Substitutions in a minibinder against a DUF1844 protein

The target was a DUF1844 domain-containing protein from the FCB group of bacteria. Its site was a mostly helical surface, mixing hydrophobic and charged side chains, with an adjoining loop.

Target sequence: MPNEEKNTILLTQLVLMFQTAALQHMGKLKNPFTDQIERDLSQAQISIDMLEMLHSKMKGNLSPDEERIYSEVLRDLRLNYVDEATKAPPAPPESAPPGPLVPPGGTESAERK

Starting design, 68 residues: SRKEEFAREFDRVAPRLGDDSFLGAATILFKDAFLRYLDDPDPEVAAFWERRAERYLALFEDMARGHQ

A model of the two together, with the target as the first chain:
Amino acid sequence: MPNEEKNTILLTQLVLMFQTAALQHMGKLKNPFTDQIERDLSQAQISIDMLEMLHSKMKGNLSPDEERIYSEVLRDLRLNYVDEATKAPPAPPESAPPGPLVPPGGTESAERK
Amino acid sequence: SRKEEFAREFDRVAPRLGDDSFLGAATILFKDAFLRYLDDPDPEVAAFWERRAERYLALFEDMARGHQ
């Protein structure tokens, strides 16, 4: 296998490895070792940052095809990261009082015993 | 079946990028990664990966046009 072709295959596998790790930590697939969704946006960001650092270090050394794949992966991960980071926690204000005063709650019913 | 449809499309595009080329191999690696999750029992997970498969298939198809 020519060195350039082997290196492109290795690069693609490396990119997929960090993409998978980032998506796992965005809650898009289970951690294969725990079989659980383990959402951790700080770890997702680390995986994205590593891909960005490698991209910067390889500037000028990627073929046009490699650059297209790498750039699309980064773009896709950043868009999904922002989407995940802007999601409100799904829990509504659980301690929020009912909007109007609740006559049954304010009445002495439960307390009288 | 959606998994089968995507598998056929990735297999159609990969030879156009070169049967023994790195880009053809990359297409198959991405196919295998996406197809693993297309039949996930959670419909949101399956839809997420379906959208991703569509996006990367379009990318690889556009790259195949550039190699013609």

All structures were computer models, and every effect on binding was predicted from them rather than measured.

At the start, the binder's second helix lay along the target from E5 to L16 and also reached I69, V73 and loop residue L29. Its third helix faced the target's stretch from D65 to N80, along with Q19, L23 and the loop. Each trial was made from the best design so far and compared with it.

Trial 1 made A25R in the binder's second helix, where the alanine rested against target I9. Per the model, the substitution probably left affinity about the same, and it was not kept. The arginine still touched I9 and added a salt bridge to target E5. Exposed ion pairs compete with water, which may be why this one added little.

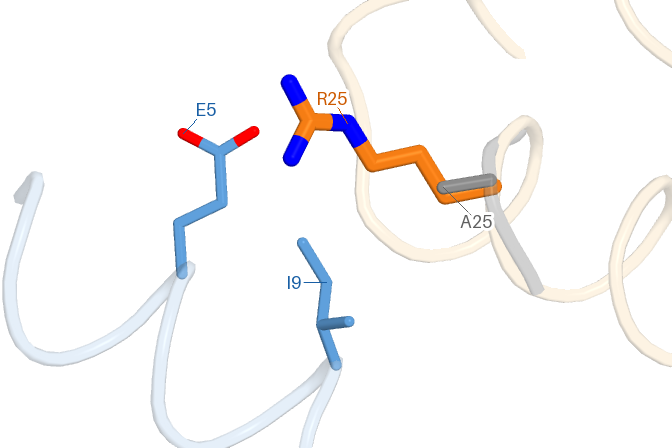
A25R beside target E5 and I9, with the old side chain gray, the new one orange and target residues blue. These views use one predicted model apiece and draw its polar contacts as dashes; the text counts only contacts that most of the models share.

Trial 2 made M63S in the third helix, where the methionine lay across target D65, R68 and I69. With serine present, the binder's hold was predicted to loosen, so the starting design stayed. The variant could not be placed reliably on the target. A short, polar serine probably could not cover I69 and the carbon stems of the nearby charged residues as methionine had.

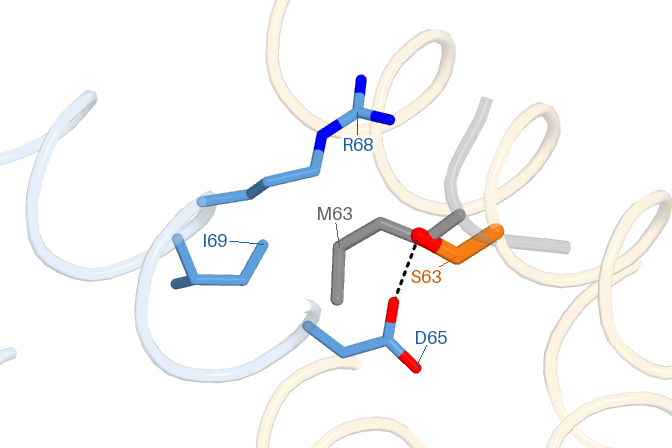
M63S with target D65, R68 and I69.

Trial 3 made F22P in the second helix, where the phenylalanine touched target E5 and T8. The computed consequence was a large improvement in binding, and this became the best design so far. Proline kept both contacts and also reached target I9. Its compact ring may have sat closer to the target helix, and its rigid backbone may have steadied this end of the binder's helix.

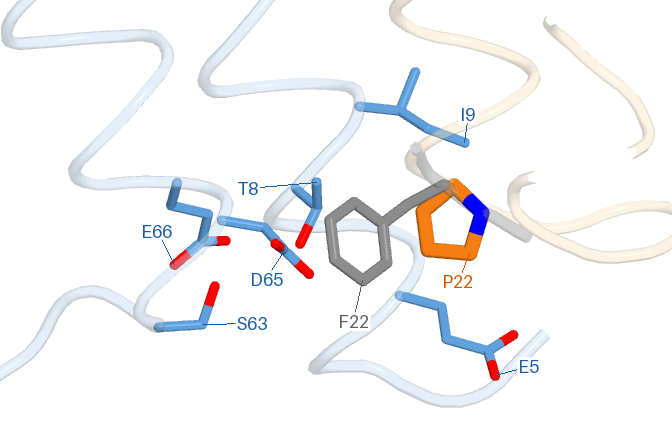
F22P with nearby target residues, including E5, T8 and I9.

Trial 4 combined R55V and M63V in the third helix. Binder R55 sat near the like charge of target R75, while M63 covered target D65, R68 and I69. According to the model, the pair probably lowered affinity greatly, and both were dropped. No dependable bound structure emerged. Valine is short and, being branched at its beta carbon, a poor helix former. Those costs may have outweighed any relief of charge repulsion, though the two substitutions could not be judged separately.

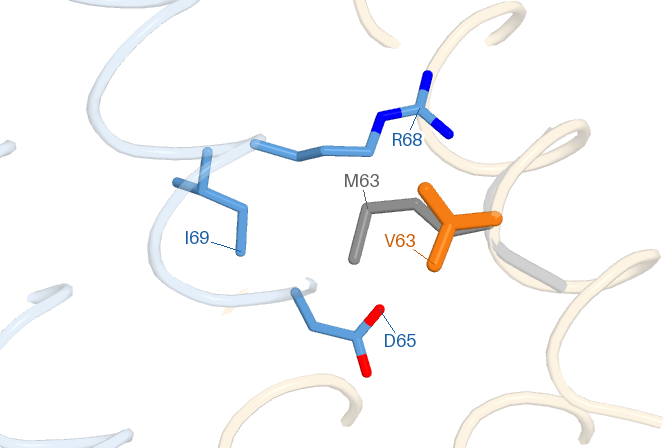
M63V with target D65, R68 and I69, the variant laid onto the earlier design's pose.

Trial 5 made H67M near the end of the third helix, where the histidine hydrogen-bonded to target D65. With methionine there, the hold on the target was expected to weaken, and histidine was retained. The methionine found no lasting partner, although binder L59 gained contact with target R68. The likely cost was the hydrogen bond, since a methionine side chain has no donor to offer an aspartate.

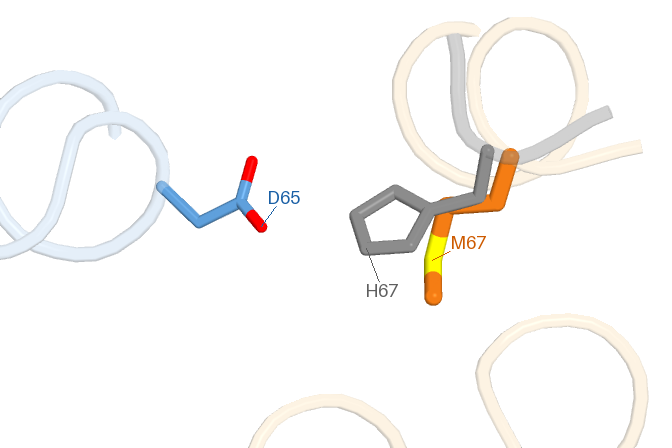
H67M beside target D65.

Trial 6 paired Y37I in the second helix with R52N in the third. The tyrosine leaned on target L29, and the arginine formed a salt bridge with target D76. For this pair the prediction was much poorer binding, and neither was carried forward. The modelled placement was too uncertain to give contacts. Asparagine lacks arginine's charge and length, and isoleucine lacks tyrosine's reach, so either or both could have been responsible.

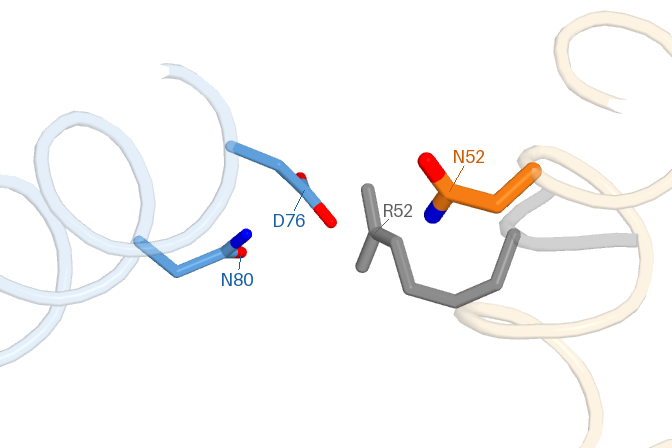
R52N with target D76 and N80, the variant overlaid on the earlier design's pose.

Trial 7 made F30V in the second helix, where the ring sat among target T12, L16, I69 and V73. The model indicated that valine probably cut affinity sharply, and F30 stayed. The variant had no convincing position on the target. Phenylalanine had bridged two helical stretches of the target across a largely hydrophobic patch, and valine was probably too small to do the same.

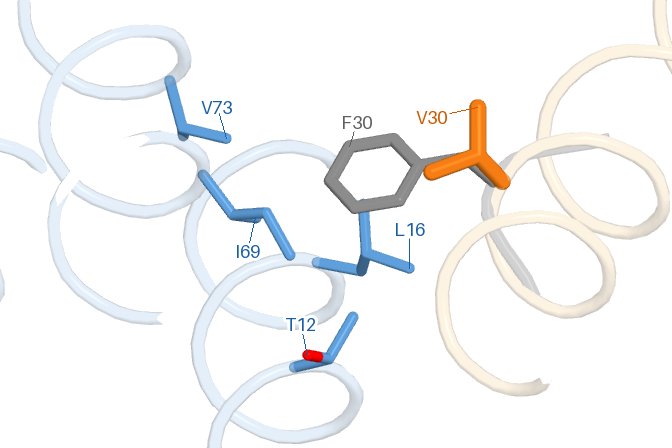
F30V among target T12, L16, I69 and V73.

Trial 8 made L59Q in the third helix, where the leucine lay against target I69 and E72. Given glutamine at this position, the binder's grip was predicted to slacken greatly, and the substitution was discarded. The complex was not modelled with confidence. A polar amide next to I69 would plausibly have given up water without finding a hydrogen-bond partner in return.

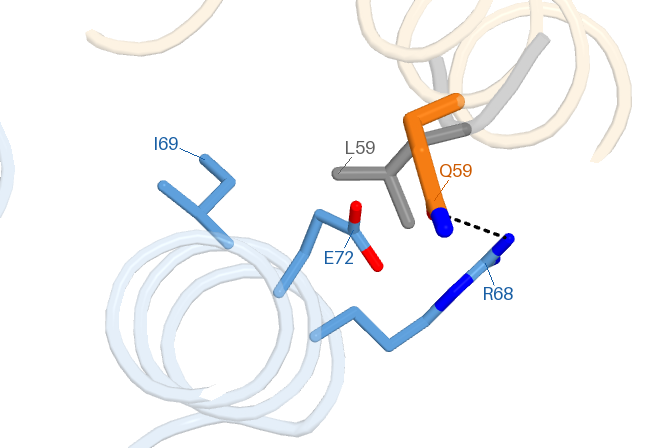
L59Q with target R68, I69 and E72.

Trial 9 made L29M in the binder's second helix, where the leucine touched target T12 and Q13. The modelled effect was better binding, and L29M joined F22P in the best design so far. Methionine held both contacts and extended to target L16, while binder L59 picked up target R68. The longer, flexible side chain probably helped by covering more of the hydrophobic patch beside binder F30.

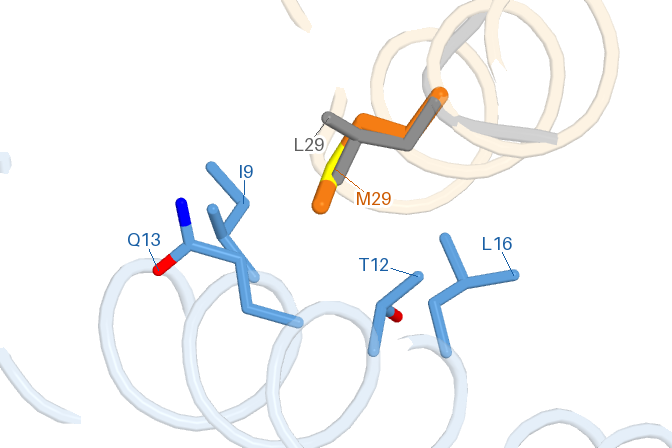
Binder L29M with target I9, T12, Q13 and L16.

Trial 10 made F30V again, now next to binder M29, with the phenylalanine still contacting target T12, L16, I69 and V73. Per the model, affinity probably fell steeply, and valine was rejected. Once more there was no trustworthy bound arrangement. Methionine's reach to L16 apparently could not stand in for the ring.

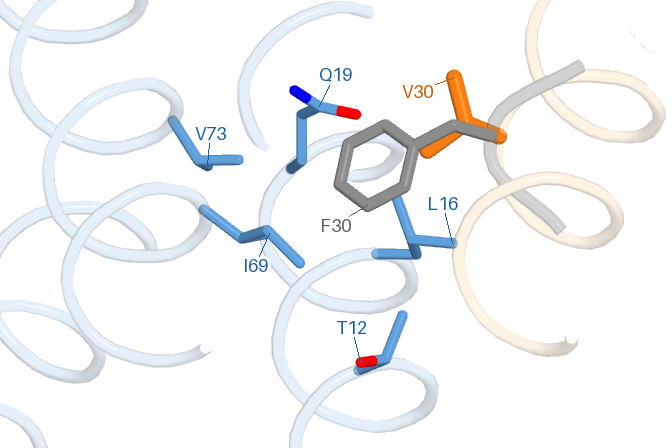
F30V with target T12, L16, Q19, I69 and V73.

Trial 11 made F30Y, replacing the same ring between target T12, L16, I69 and V73. With tyrosine present, the hold was predicted to stay about level, and the best design so far kept phenylalanine. Tyrosine touched the same target residues. Set beside the valine trials, this suggested that the patch suited a large aromatic ring and tolerated a hydroxyl without rewarding it.

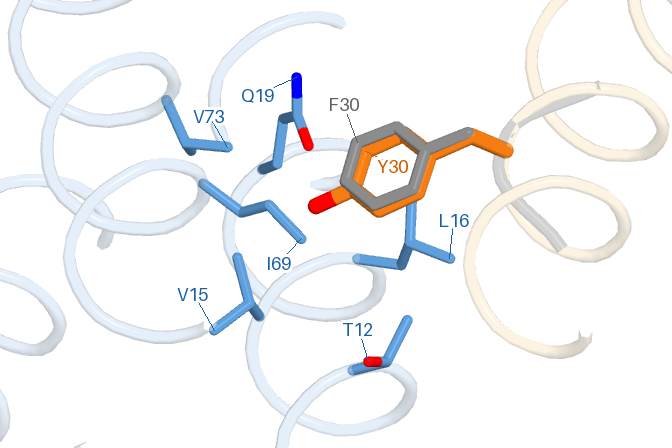
F30Y with target T12, V15, L16, Q19, I69 and V73.

Trial 12 made A26H in the second helix, where the alanine's methyl group met target T12. The predicted consequence was far worse binding, so alanine remained. The model could not settle on a placement for this variant. The helices probably approached too closely here to admit a histidine ring.

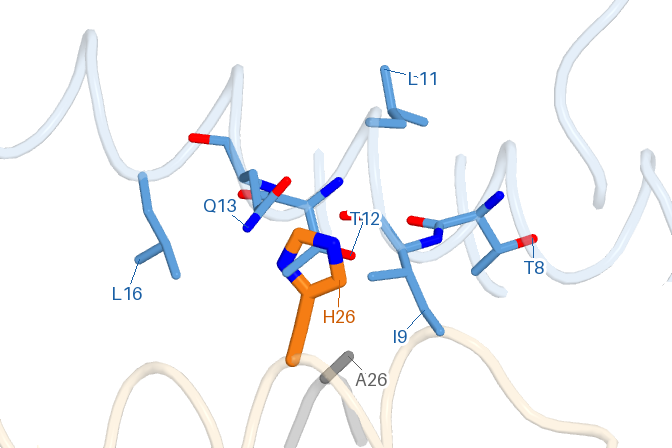
A26H near target T8, I9, T12 and Q13, the variant laid onto the earlier design's pose.

Trial 13 made W49L in the third helix. The tryptophan lay against target L23 and L29 and hydrogen-bonded to the backbone of target K28. By the model's estimate, leucine probably reduced affinity by a wide margin, and it was not adopted. The binder sat differently on the target, with L49 now against target I9 and Q13. Leucine may have favored a competing, poorer arrangement, but the contacts did not show why the binder moved.

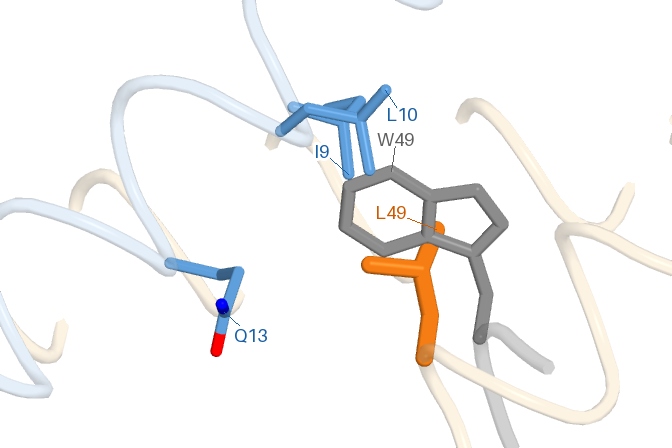
W49L with target I9, L10 and Q13, the old binder laid onto the new pose.

Trial 14 made M63E, replacing the third-helix methionine that covered target D65, R68 and I69. With glutamate in place, the hold was expected to loosen severely, and methionine stayed. No reliable complex was obtained. Although glutamate could in principle pair with R68, it would also bring negative charge beside D65 and onto hydrophobic I69. As with serine, the result pointed to a preference for a long, nonpolar side chain.

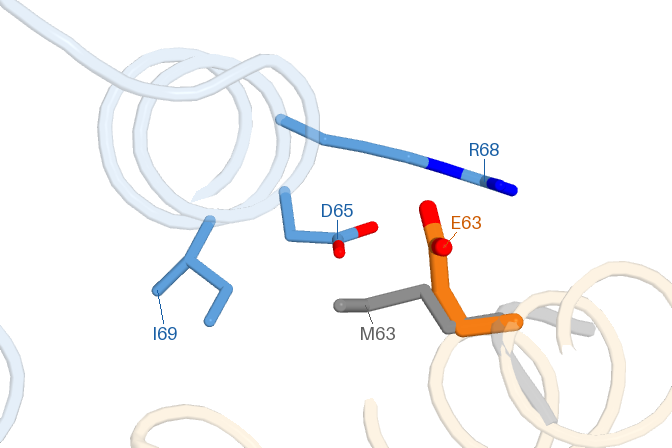
M63E with target D65, R68 and I69, the variant overlaid on the earlier design's pose.

Trial 15 combined W49A and G66E in the third helix. The tryptophan contacted target L23, L29 and the K28 backbone, while the glycine had no consistent target partner. The computed result was much stronger binding, and both substitutions entered the best design so far. A49 only grazed target L29, and E66 formed a salt bridge with target R68. Binder F34 gained contact with target L23, and binder Y37 settled against target K30 and hydrogen-bonded to its backbone, while binder Y56 lost contact with target E72.

The tryptophan was therefore dispensable, at least alongside E66. Alanine may have let its neighbors close in on the target loop in a way leucine did not, and glutamate may have both added attraction and stabilized the helix relative to glycine. Neither was tried alone, so the gain belonged to the pair.

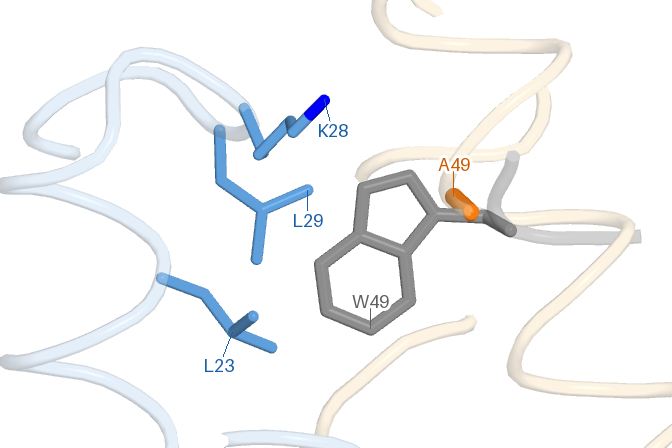
W49A with target L23, K28 and L29.

Trial 16 made D40I in a binder loop. The aspartate lay against target K30 and formed a salt bridge with it, but was also near the like charge of target D35. Per the model, isoleucine probably lowered affinity, and D40 was kept. I40 made only glancing contact with K30, and binder Y37 no longer packed against that lysine, although binder F34 gained target Q19. The attraction to K30 seemed to be worth more than relief from D35.

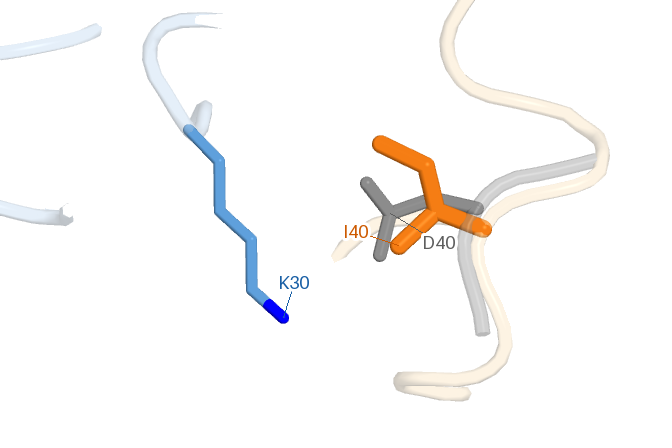
D40I beside target K30.

Trial 17 paired A25L in the second helix with F60I in the third. The alanine touched target I9, and the phenylalanine touched target I69. With both substitutions present, the binder's hold was predicted to weaken greatly, and neither was retained. L25 still met I9, but I60 had no stable contact. Binder P22 lost target I9, M29 lost target T12 and F34 lost target L23, which binder R52 now touched. Losing the ring, adding bulk at position 25, or both may have shifted the helices out of their close fit.

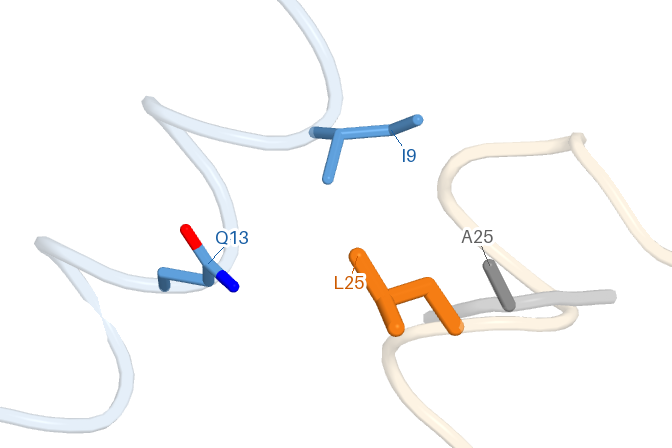
A25L with target I9 and Q13.

Trial 18 combined M29Y and F30N in the second helix. The methionine touched target T12, Q13 and L16, and the phenylalanine touched target T12, L16, I69 and V73. The modelled consequence was weaker binding, and the best design so far was unchanged. Y29 lay against target M1 and I9. N30 hydrogen-bonded to the I9 backbone and touched T12, Q13 and L16, but no longer reached I69 or V73.

Elsewhere, binder L23, A25 and A26 gained target I69, E5 and T8 respectively, while binder P22, F34 and R52 lost their packing against target I9, L23 and D76. The second helix appeared to have slipped along the target, forming new contacts that did not repay the old ones. The share of each substitution was unresolved.

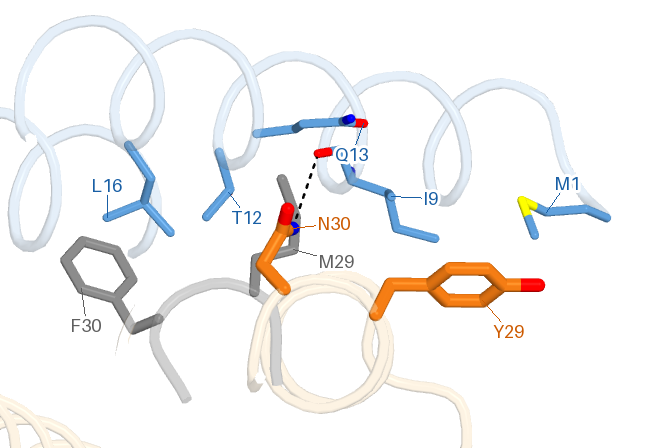
M29Y and F30N with target M1, I9, T12, Q13 and L16, the old binder laid onto the new pose.

The best design overall was that of trial 15, carrying F22P, L29M, W49A and G66E. It ranked far above the start in predicted binding, and its interface was modelled with confidence.

Final design: SRKEEFAREFDRVAPRLGDDSPLGAATIMFKDAFLRYLDDPDPEVAAFAERRAERYLALFEDMAREHQ

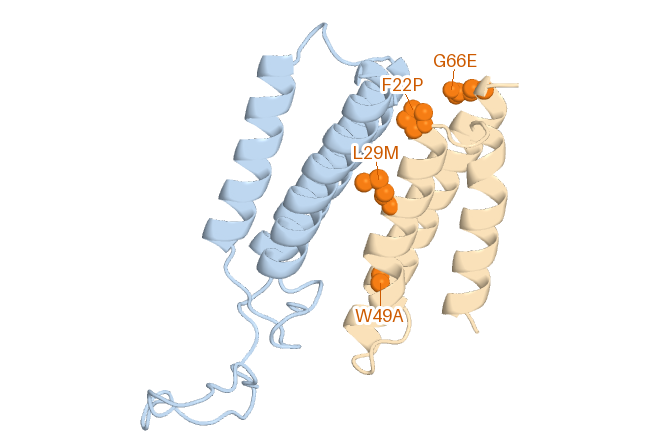
The whole final complex, with the target pale blue, the binder pale orange and the side chains that differ from the start as orange spheres.

For this target, the predictions favored a hydrophobic center over T12, L16, I69 and V73. On the binder, that meant an aromatic ring at position 30, methionine over leucine at 29, leucine at 59 and methionine at 63. Phenylalanine at 60 also met target I69, though it was changed only in a pair. Where the second helix ran close to target E5 through T12, compact residues were favored, proline at 22 and alanine at 26, while position 25 tolerated arginine.

Around that center, the predictions favored polar partners for the target's charges, with binder D40 for target K30 and binder H67 for target D65. On the less direct evidence of paired substitutions, they also favored arginines at 52 and 55 facing the acidic patch of target E72 and D76, glutamate at 66 facing target R68, and alanine at 49 with tyrosine at 37 by the target loop. The changes to avoid were shrinking the central side chains or swapping them for strongly polar ones, crowding position 26, placing leucine at 49, and trading the polar contacts at 40 and 67 for hydrophobic side chains.